Target: bacteriocin immunity protein from Lactobacillaceae.

Target sequence: MTKMEPSETLMQAIHTASQDEKVRSNSELMAILVKSAKQLKSTNNYHQVAADLNKSLQFWGMGHTDGPAAIDTLYQATINDTHGRAYQKLPTGLN

Starting nanobody (numbered sequentially, not by an antibody scheme): QVQLQESGGGLVQPGGSLRLSCAASGDLSDVYSMGWYRQSPGKQRELVATIFTSGNTIHVYSVKGRFTISRENAKNAWYLQMNSLKPEDTGVYYCHAMDWILVESWGQGTQVTVSS

Computed backbone of the complex, before any changes:
Amino acid sequence: MTKMEPSETLMQAIHTASQDEKVRSNSELMAILVKSAKQLKSTNNYHQVAADLNKSLQFWGMGHTDGPAAIDTLYQATINDTHGRAYQKLPTGLN
Amino acid sequence: QVQLQESGGGLVQPGGSLRLSCAASGDLSDVYSMGWYRQSPGKQRELVATIFTSGNTIHVYSVKGRFTISRENAKNAWYLQMNSLKPEDTGVYYCHAMDWILVESWGQGTQVTVSS
């Protein structure tokens, strides 16, 4: 199995969240995701992108207690840095 | 904008093989991922395999070892080689591309039927 780079893993998590029907139909969430994807392309500084995305999702979530589960999954991905382990599984089962 | 066209679908017996092709046109300079999805009757469309611009690939567990995604940069094309086909692989297969601003492009779909 080819190990993905951390920035590719973050981008795949963003991509996965963007495919959720409730996320795709929410223009505010899609704007957050597009901004993060653009940042990841321009700097490849995935730590900063993950931190910024984490903050944006946290702020969004404060007003949406029953938001899409896909956002919770993406949120966890933004705080799950490698602590000696690579991501084992993306929310949609991509490995 | 990117336009995608699938080919290579058809009817095949269990254990057989098919090769799907996706021809892409338009400006692919911002494309990040190229892939294949499938939709079986009564189910949601699901990822089958993705190849990234880095050359790295992902295959979902149910097709790993049987399906191989590949790409041909000079022809703006990517392929899904499907071996050891099972009835469970029956469905409509879509080629897919996504760019860095999360704009998706989908083909129209090609039917793959695995039946005796």
């Amino acid at each position: 199995m080819t190990k993905m780079e951390p920035s590719e893993t973050l981008m795949q998590a963003i991509h996965t969240a963007s495919q959720d029907e409730k996320v795709r139909s929410n223009s505010e969430l899609m704007a957050i995701l597009v901004k993060s994807a653009k940042q990841l392309k321009s700097t490849n500084n995935y730590h900063q992108v993950a931190a910024d995305l984490n903050k944006s999702l946290q702020f969004w979530g404060m007003g949406h207690t029953d938001g899409p589960a896909a956002i919770d999954t993406l949120y966890q991905a933004t705080i799950n840095d490698t602590h000696g382990r690579a991501y084992q599984k993306l929310p949609t089962g991509l490995n | 904008q990117v336009q995608l066209q699938e080919s290579g679908g058809g009817l095949v017996q269990p254990g057989g093989s098919l090769r799907l092709s996706c021809a892409a046109s338009g400006d692919l300079s911002d494309v990040y991922s190229m892939g294949w999805y499938r939709q079986s009757p009564g189910k949601q469309r699901e990822l089958v395999a993705t190849i990234f611009t880095s050359g790295n690939t992902i295959h979902v567990y149910s097709v790993k070892g049987r399906f191989t995604i590949s790409r041909e940069n000079a022809k703006n094309a990517w392929y899904l080689q499907m071996n050891s086909l099972k009835p469970e692989d029956t469905g409509v297969y879509y080629c897919h591309a996504m760019d860095w601003i999360l704009v998706e492009s989908w083909g129209q779909g090609t039917q793959v039927t695995v039946s005796s």

All structures and binding outcomes here were predicted by computation, not measured.

## Trial 1: D30L and F52L

The starting design was the first reference. Its D30 (CDR1) formed a salt bridge with target K41, and F52 (CDR2) rested against target M4 and Q12. Here D30L and F52L lowered predicted binding. The variant could not be placed reliably on the target, leaving its contacts unknown. Losing a charge pair, an aromatic surface or both may have been responsible.

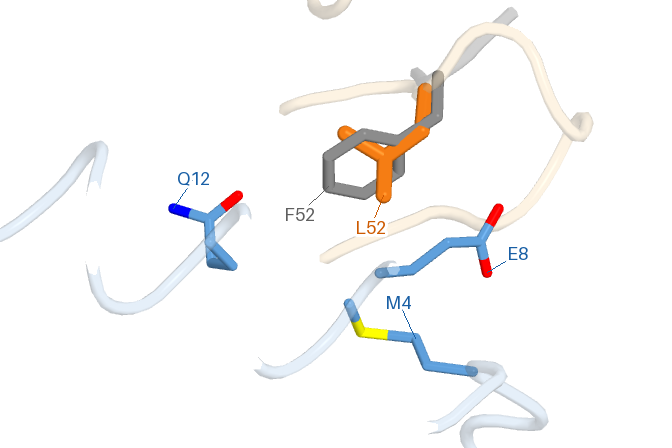
F52L near target M4, E8 and Q12, with the old side chain gray, the new one orange and target residues blue. Dashes in these pictures mark polar contacts in a single prediction; the description keeps to bonds found in a majority of the models.

## Trial 2: F52R and I101Q

Binder F52 covered target M4 and Q12, while I101 (CDR3) lay against target V34 and K38. With F52R and I101Q introduced, predicted affinity fell. No dependable binding pose emerged. Both edits put polar groups where hydrophobic side chains had met the target, which may have made these surfaces harder to bury.

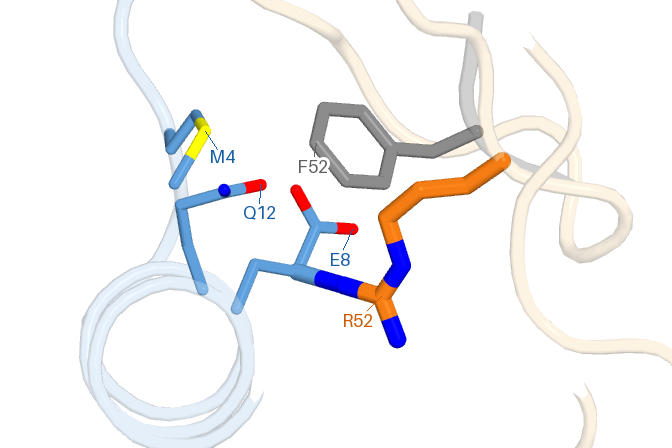
F52R near target M4, E8 and Q12.

## Trial 3: D30W and Y32L

Both edits were in CDR1, where D30 paired with target K41 and Y32 touched target M11. For the D30W/Y32L variant, binding was expected to decrease relative to the reference. Its position on the target was uncertain. Tryptophan cannot form a salt bridge, and leucine lacks a flat ring to lay against methionine, so either could have contributed.

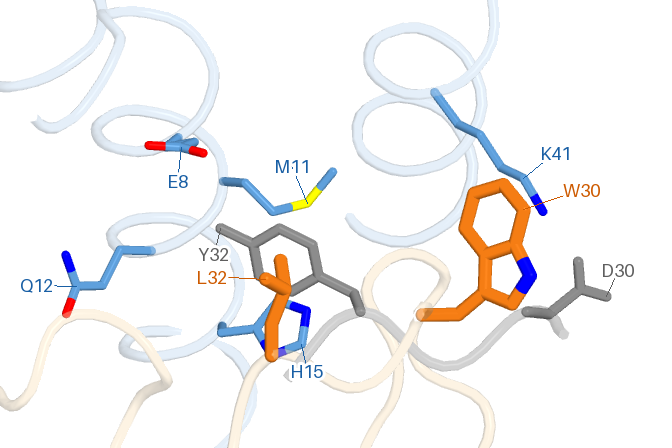
Y32L and D30W near target E8, M11, Q12, H15 and K41.

## Trial 4: Y32I and I58G

Binder Y32 and I58 (CDR2) each touched a target methionine, M11 and M4 respectively. With Y32I and I58G made, binding was predicted to be poorer. The model did not settle on a convincing complex. Possible causes were the missing ring at 32 and glycine at 58, which removes the side chain and loosens the backbone.

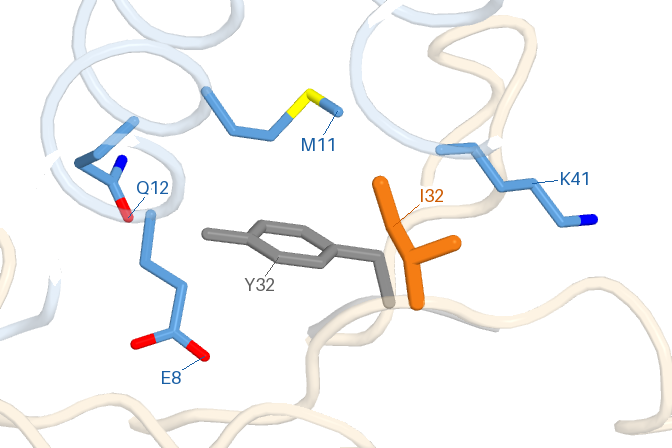
Y32I near target E8, M11, Q12 and K41.

## Trial 5: I58F and L102H

Binder I58 contacted target M4, and L102 (CDR3) sat in a hydrophobic patch formed by target I14, L33, V34 and A37. Introduced into the reference, I58F and L102H produced a loss in predicted binding. The new contacts could not be established. Polar histidine was probably a poor match for that patch, though the bulkier ring at 58 may also have interfered.

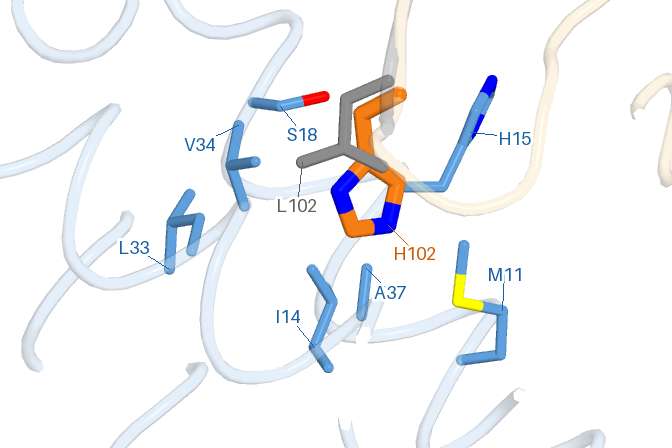
L102H laid onto the earlier design's pose, near target I14, L33, V34 and A37.

## Trial 6: I58N and E104D

Binder I58 lay against target M4, and E104 (CDR3) hydrogen-bonded to target Q19. The predicted effect of I58N and E104D on affinity was beneficial, and this variant became the reference.

N58 kept the M4 contact. D104 traded Q19 for a hydrogen bond to target H15 and a salt bridge with target R24, while binder M98 gained contact with target M11. The new charge pair was a plausible source of the gain, although the two edits were not separated.

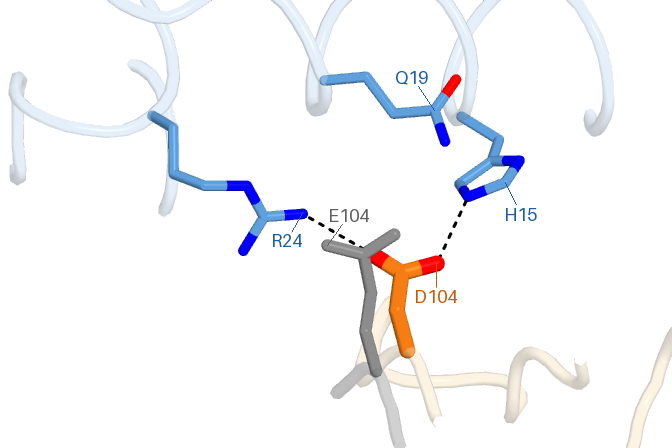
E104D near target H15, Q19 and R24.

## Trial 7: D99N and L102S

In CDR3, D99 only grazed target M11, whereas L102 filled the patch of target I14, L33, V34 and A37. Here D99N and L102S sharply lowered predicted binding. No trustworthy pose was found. Small, polar serine would leave much of the hydrophobic patch uncovered, and neutralizing D99 might also have disturbed the loop.

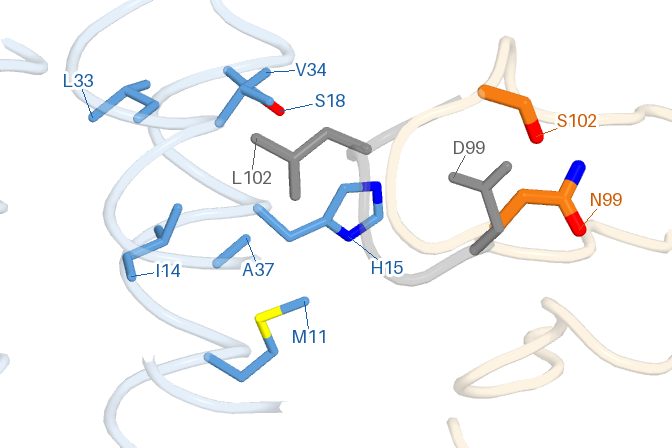
L102S and D99N laid onto the earlier design's pose, near target M11, I14, L33, V34 and A37.

## Trial 8: W100Y and D104E

In this reference, W100 (CDR3) leaned on target K41, and D104 engaged target H15 and R24. With W100Y and D104E introduced, predicted affinity fell steeply.

Y100 touched target M11 as well as K41. E104 retained the H15 hydrogen bond and R24 salt bridge and added a hydrogen bond to target Q19. These contacts did not explain the loss, though a smaller ring or a more flexible acid might have mattered.

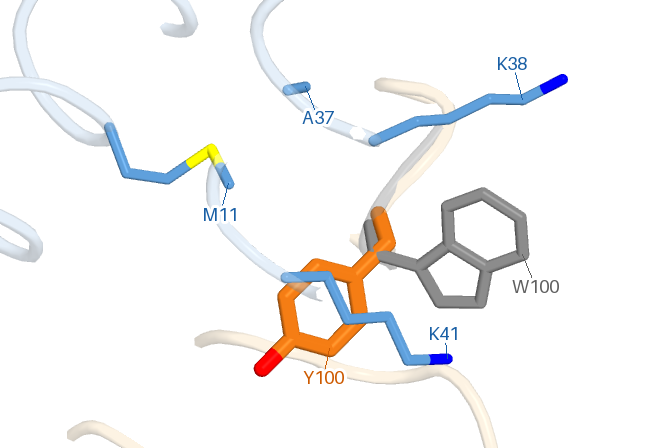
W100Y near target M11, A37, K38 and K41.

## Trial 9: Y32L and L102F

Binder Y32 met target M11, and L102 occupied the hydrophobic patch around target L33 and V34. For the Y32L/L102F variant, binding was expected to drop far below that of the reference. How it would sit on the target remained unresolved. Both replacements were hydrophobic, suggesting that shape mattered at one or both sites.

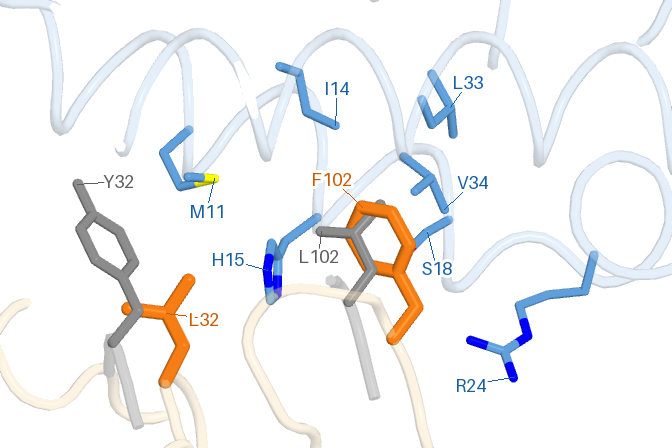
L102F and Y32L near target M11, I14, H15, L33 and V34.

## Trial 10: Y32H and N56S

Binder Y32 touched target M11. N56 (CDR2) lay against target K3 and E8, hydrogen-bonding to E8 and the K3 backbone. With Y32H and N56S made, binding was predicted to be much better, and both edits entered the reference.

H32 kept the M11 contact, and S56 preserved both hydrogen bonds with less packing. Binder D104 also settled against target H15. The smaller side chains may have seated more easily while retaining a ring and a hydrogen-bonding group, but the contacts did not explain so large a gain.

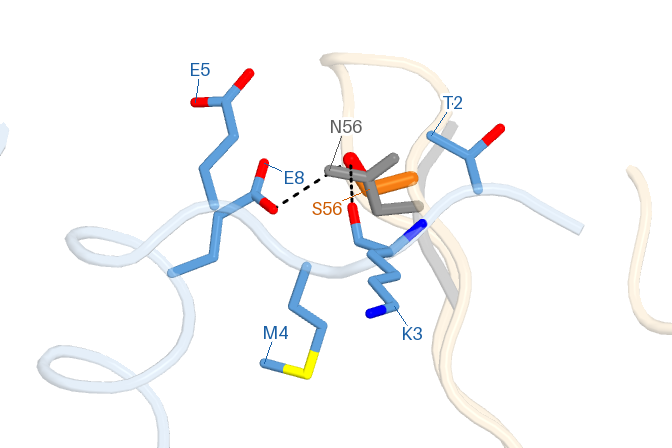
N56S near target T2, K3, M4, E5 and E8.

## Trial 11: S56P and L102R

Binder S56 hydrogen-bonded to target E8 and the K3 backbone. L102 contacted target I14, H15, L33, V34 and A37, and made a backbone hydrogen bond with target R24. Introduced into the reference, S56P and L102R produced a large loss in predicted binding. The complex could not be modelled with confidence. Proline cannot donate hydrogen bonds, and arginine would bring a charge into a largely nonpolar site, so both were plausible causes.

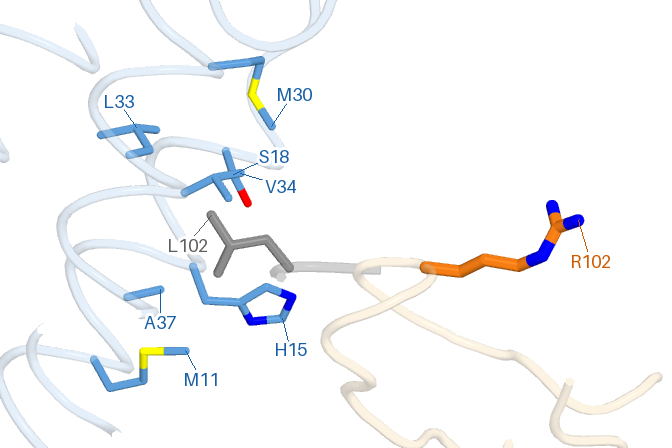
L102R laid onto the earlier design's pose, near target H15, M30, L33, V34 and A37.

## Trial 12: T57S and W100V

Binder T57 (CDR2) shared a backbone-to-backbone hydrogen bond with target T2, and W100 spanned target M11, L40 and K41. The predicted effect of T57S and W100V on affinity was strongly detrimental.

S57 had no stable contact, V100 reached only K41, and the binder shifted. Its F52 moved from target M4 and E8 to Q12, and its S54 lost a hydrogen bond to E8. New contacts, from binder S33 to target H15 and binder L102 to target S18, apparently did not compensate. Valine was probably too small to replace the broad indole ring.

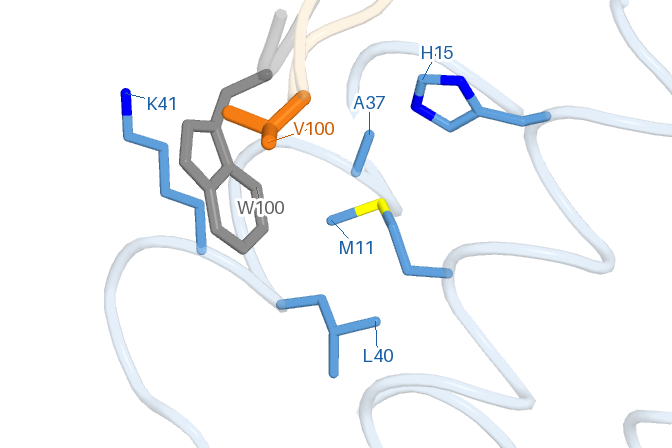
W100V near target M11, H15, A37, L40 and K41.

## Trial 13: D30T and T57I

Binder D30 supplied the salt bridge to target K41, and T57 the backbone bond to target T2. Here D30T and T57I greatly lowered predicted binding.

T30 made no lasting contact, and I57 lay against target M1 instead of bonding to T2. Binder S56 gained contact with target M4, but M98 lost target M11, and L102 and D104 stopped packing against target H15. Giving up two polar links may have loosened the wider interface.

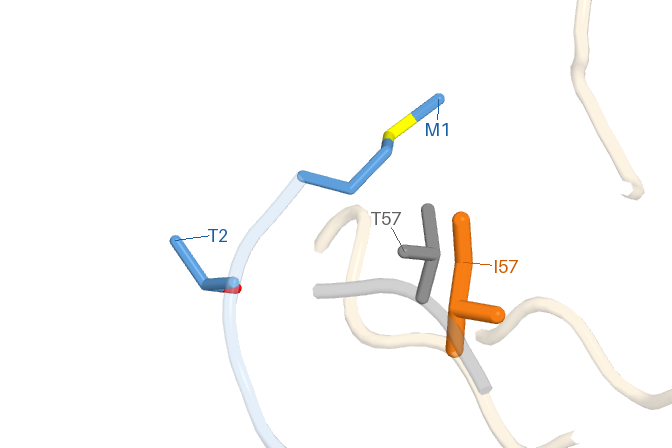
T57I near target M1 and T2.

## Trial 14: H96L and D104T

Binder H96 (CDR3) only brushed target H15, while D104 lay against H15, hydrogen-bonded to it and paired with target R24. With H96L and D104T introduced, predicted affinity fell markedly.

L96 remained marginal, and T104 made only a hydrogen bond to target Q19. Binder S56 picked up target M4, while M98 lost target M11 and L102 lost target H15. Removing the acid beside R24 was a likely cause, though an effect of H96L on the loop could not be excluded.

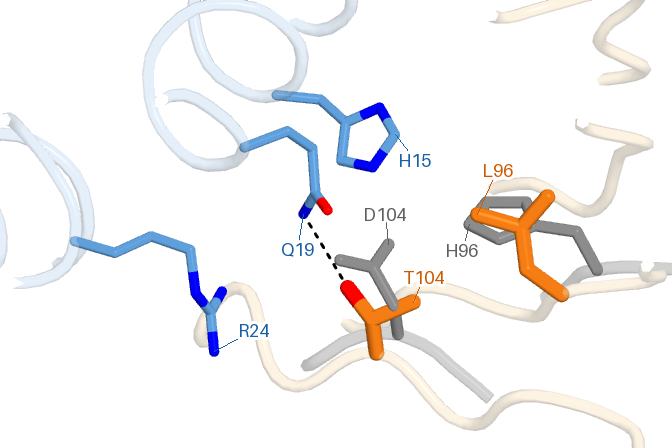
D104T and H96L near target H15, Q19 and R24.

## Trial 15: D30G and L102F

Binder D30 paired with target K41, and L102 sat among target I14, H15, L33, V34 and A37, with a backbone hydrogen bond to R24. For the D30G/L102F variant, binding was expected to decrease substantially relative to the reference.

G30 had no persistent contact. F102 additionally reached target S18 and M30 but lacked the R24 bond, and the pose shifted. Binder W100 gained target K38, but W100 and M98 both lost target M11, and S54 lost its bond to target E8. The larger ring may have displaced a binder no longer tethered at K41.

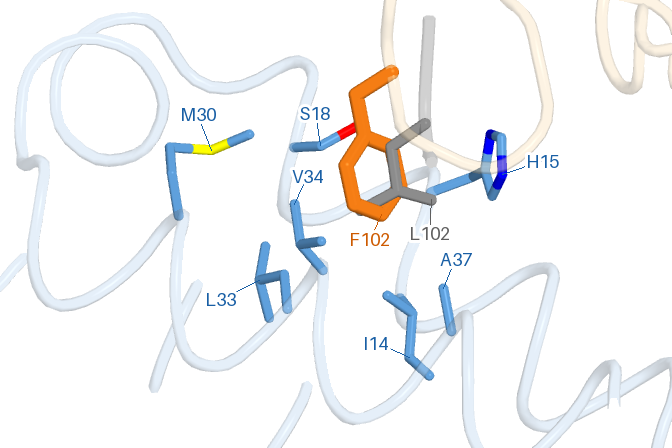
L102F near target I14, H15, S18, M30, L33, V34 and A37.

## Trial 16: S56N and M98V

Binder S56 hydrogen-bonded to target E8 and the K3 backbone, and M98 (CDR3) touched target M11 and H15. With S56N and M98V made, binding was predicted to be better, and both edits were carried forward.

The restored N56 kept both hydrogen bonds and again lay against K3 and E8. V98 touched only H15, and binder D104 stopped packing against that residue. Added CDR2 packing or the more rigid valine may have helped. The return of asparagine also suggested that Y32H had driven the gain in trial 10, without proving it.

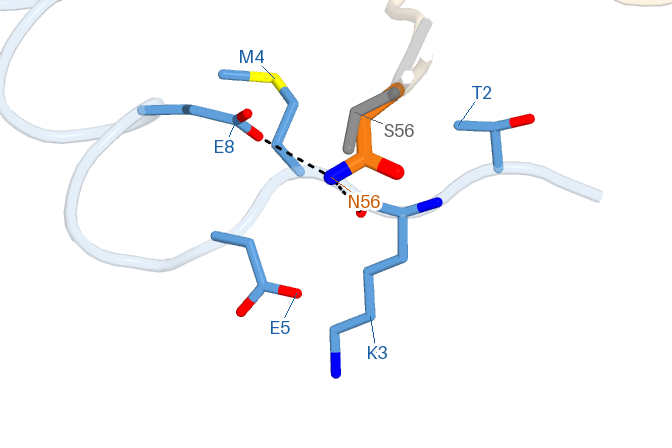
S56N near target T2, K3, M4, E5 and E8.

## Trial 17: D30R and I101L

Binder D30 formed the salt bridge with target K41, and I101 contacted target V34 and K38. Introduced into the reference, D30R and I101L produced a loss in predicted binding.

R30 found no consistent partner, and L101 kept K38 but lost V34. Arginine would tend to repel the lysine, and leucine's different branching may have suited the helix surface less well.

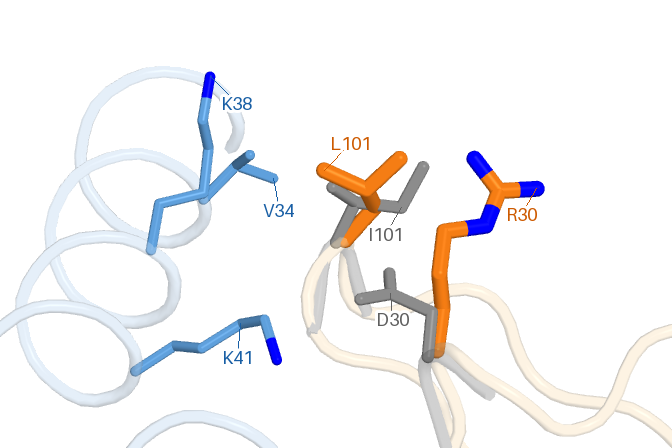
I101L and D30R near target V34, K38 and K41.

## Trial 18: H32Y and W100Y

Binder H32 touched target M11, and W100 covered target M11, A37, L40 and K41. The predicted effect of H32Y and W100Y on affinity was detrimental.

Y32 still met M11, but Y100 retained only K41. Binder N56 lost its bond to the target K3 backbone, and I101 lost target K38. The result was consistent with a preference for histidine at 32, tryptophan at 100 or both.

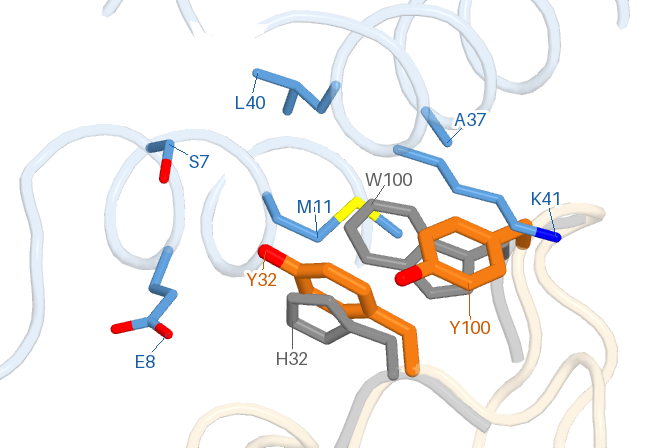
W100Y and H32Y near target E8, M11, A37, L40 and K41.

## Final design and target preferences

The best design came from trial 16 and differed from the start by Y32H, I58N, M98V and E104D. It was predicted to bind much better than the starting nanobody, with a confidently modelled interface.

Final sequence: QVQLQESGGGLVQPGGSLRLSCAASGDLSDVHSMGWYRQSPGKQRELVATIFTSGNTNHVYSVKGRFTISRENAKNAWYLQMNSLKPEDTGVYYCHAVDWILVDSWGQGTQVTVSS

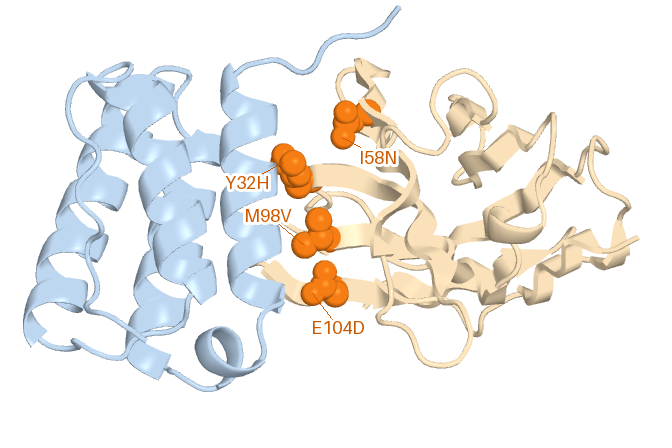
The whole final complex, with the target pale blue, the binder pale orange and side chains that differ from the start as orange spheres.

Because edits came in pairs, preferences at single positions remained inferences. The predictions favored a hydrophobic CDR3 core of specific shape: broad W100 across target M11, A37, L40 and K41, branched I101 against target V34 and K38, and L102 in the patch around target I14, L33, V34 and A37. Compact V98 suited target H15, and the small ring of H32 suited target M11.

Around this core they favored two acids, binder D30 facing target K41 and binder D104 facing target R24 and H15. In CDR2 they favored aromatic F52 and N58 against target M4, with hydrogen-bonding side chains at 54 and 56 for target E8. Binder T50 and framework Y37, neither of them varied, added hydrogen bonds to target Q12 and Q19 respectively.

The predictions argued against removing either acid, shrinking W100, replacing F52 or T57, or putting an aliphatic residue at 32 or proline at 56. At 102, they favored keeping leucine and avoiding polar, charged or bulkier side chains.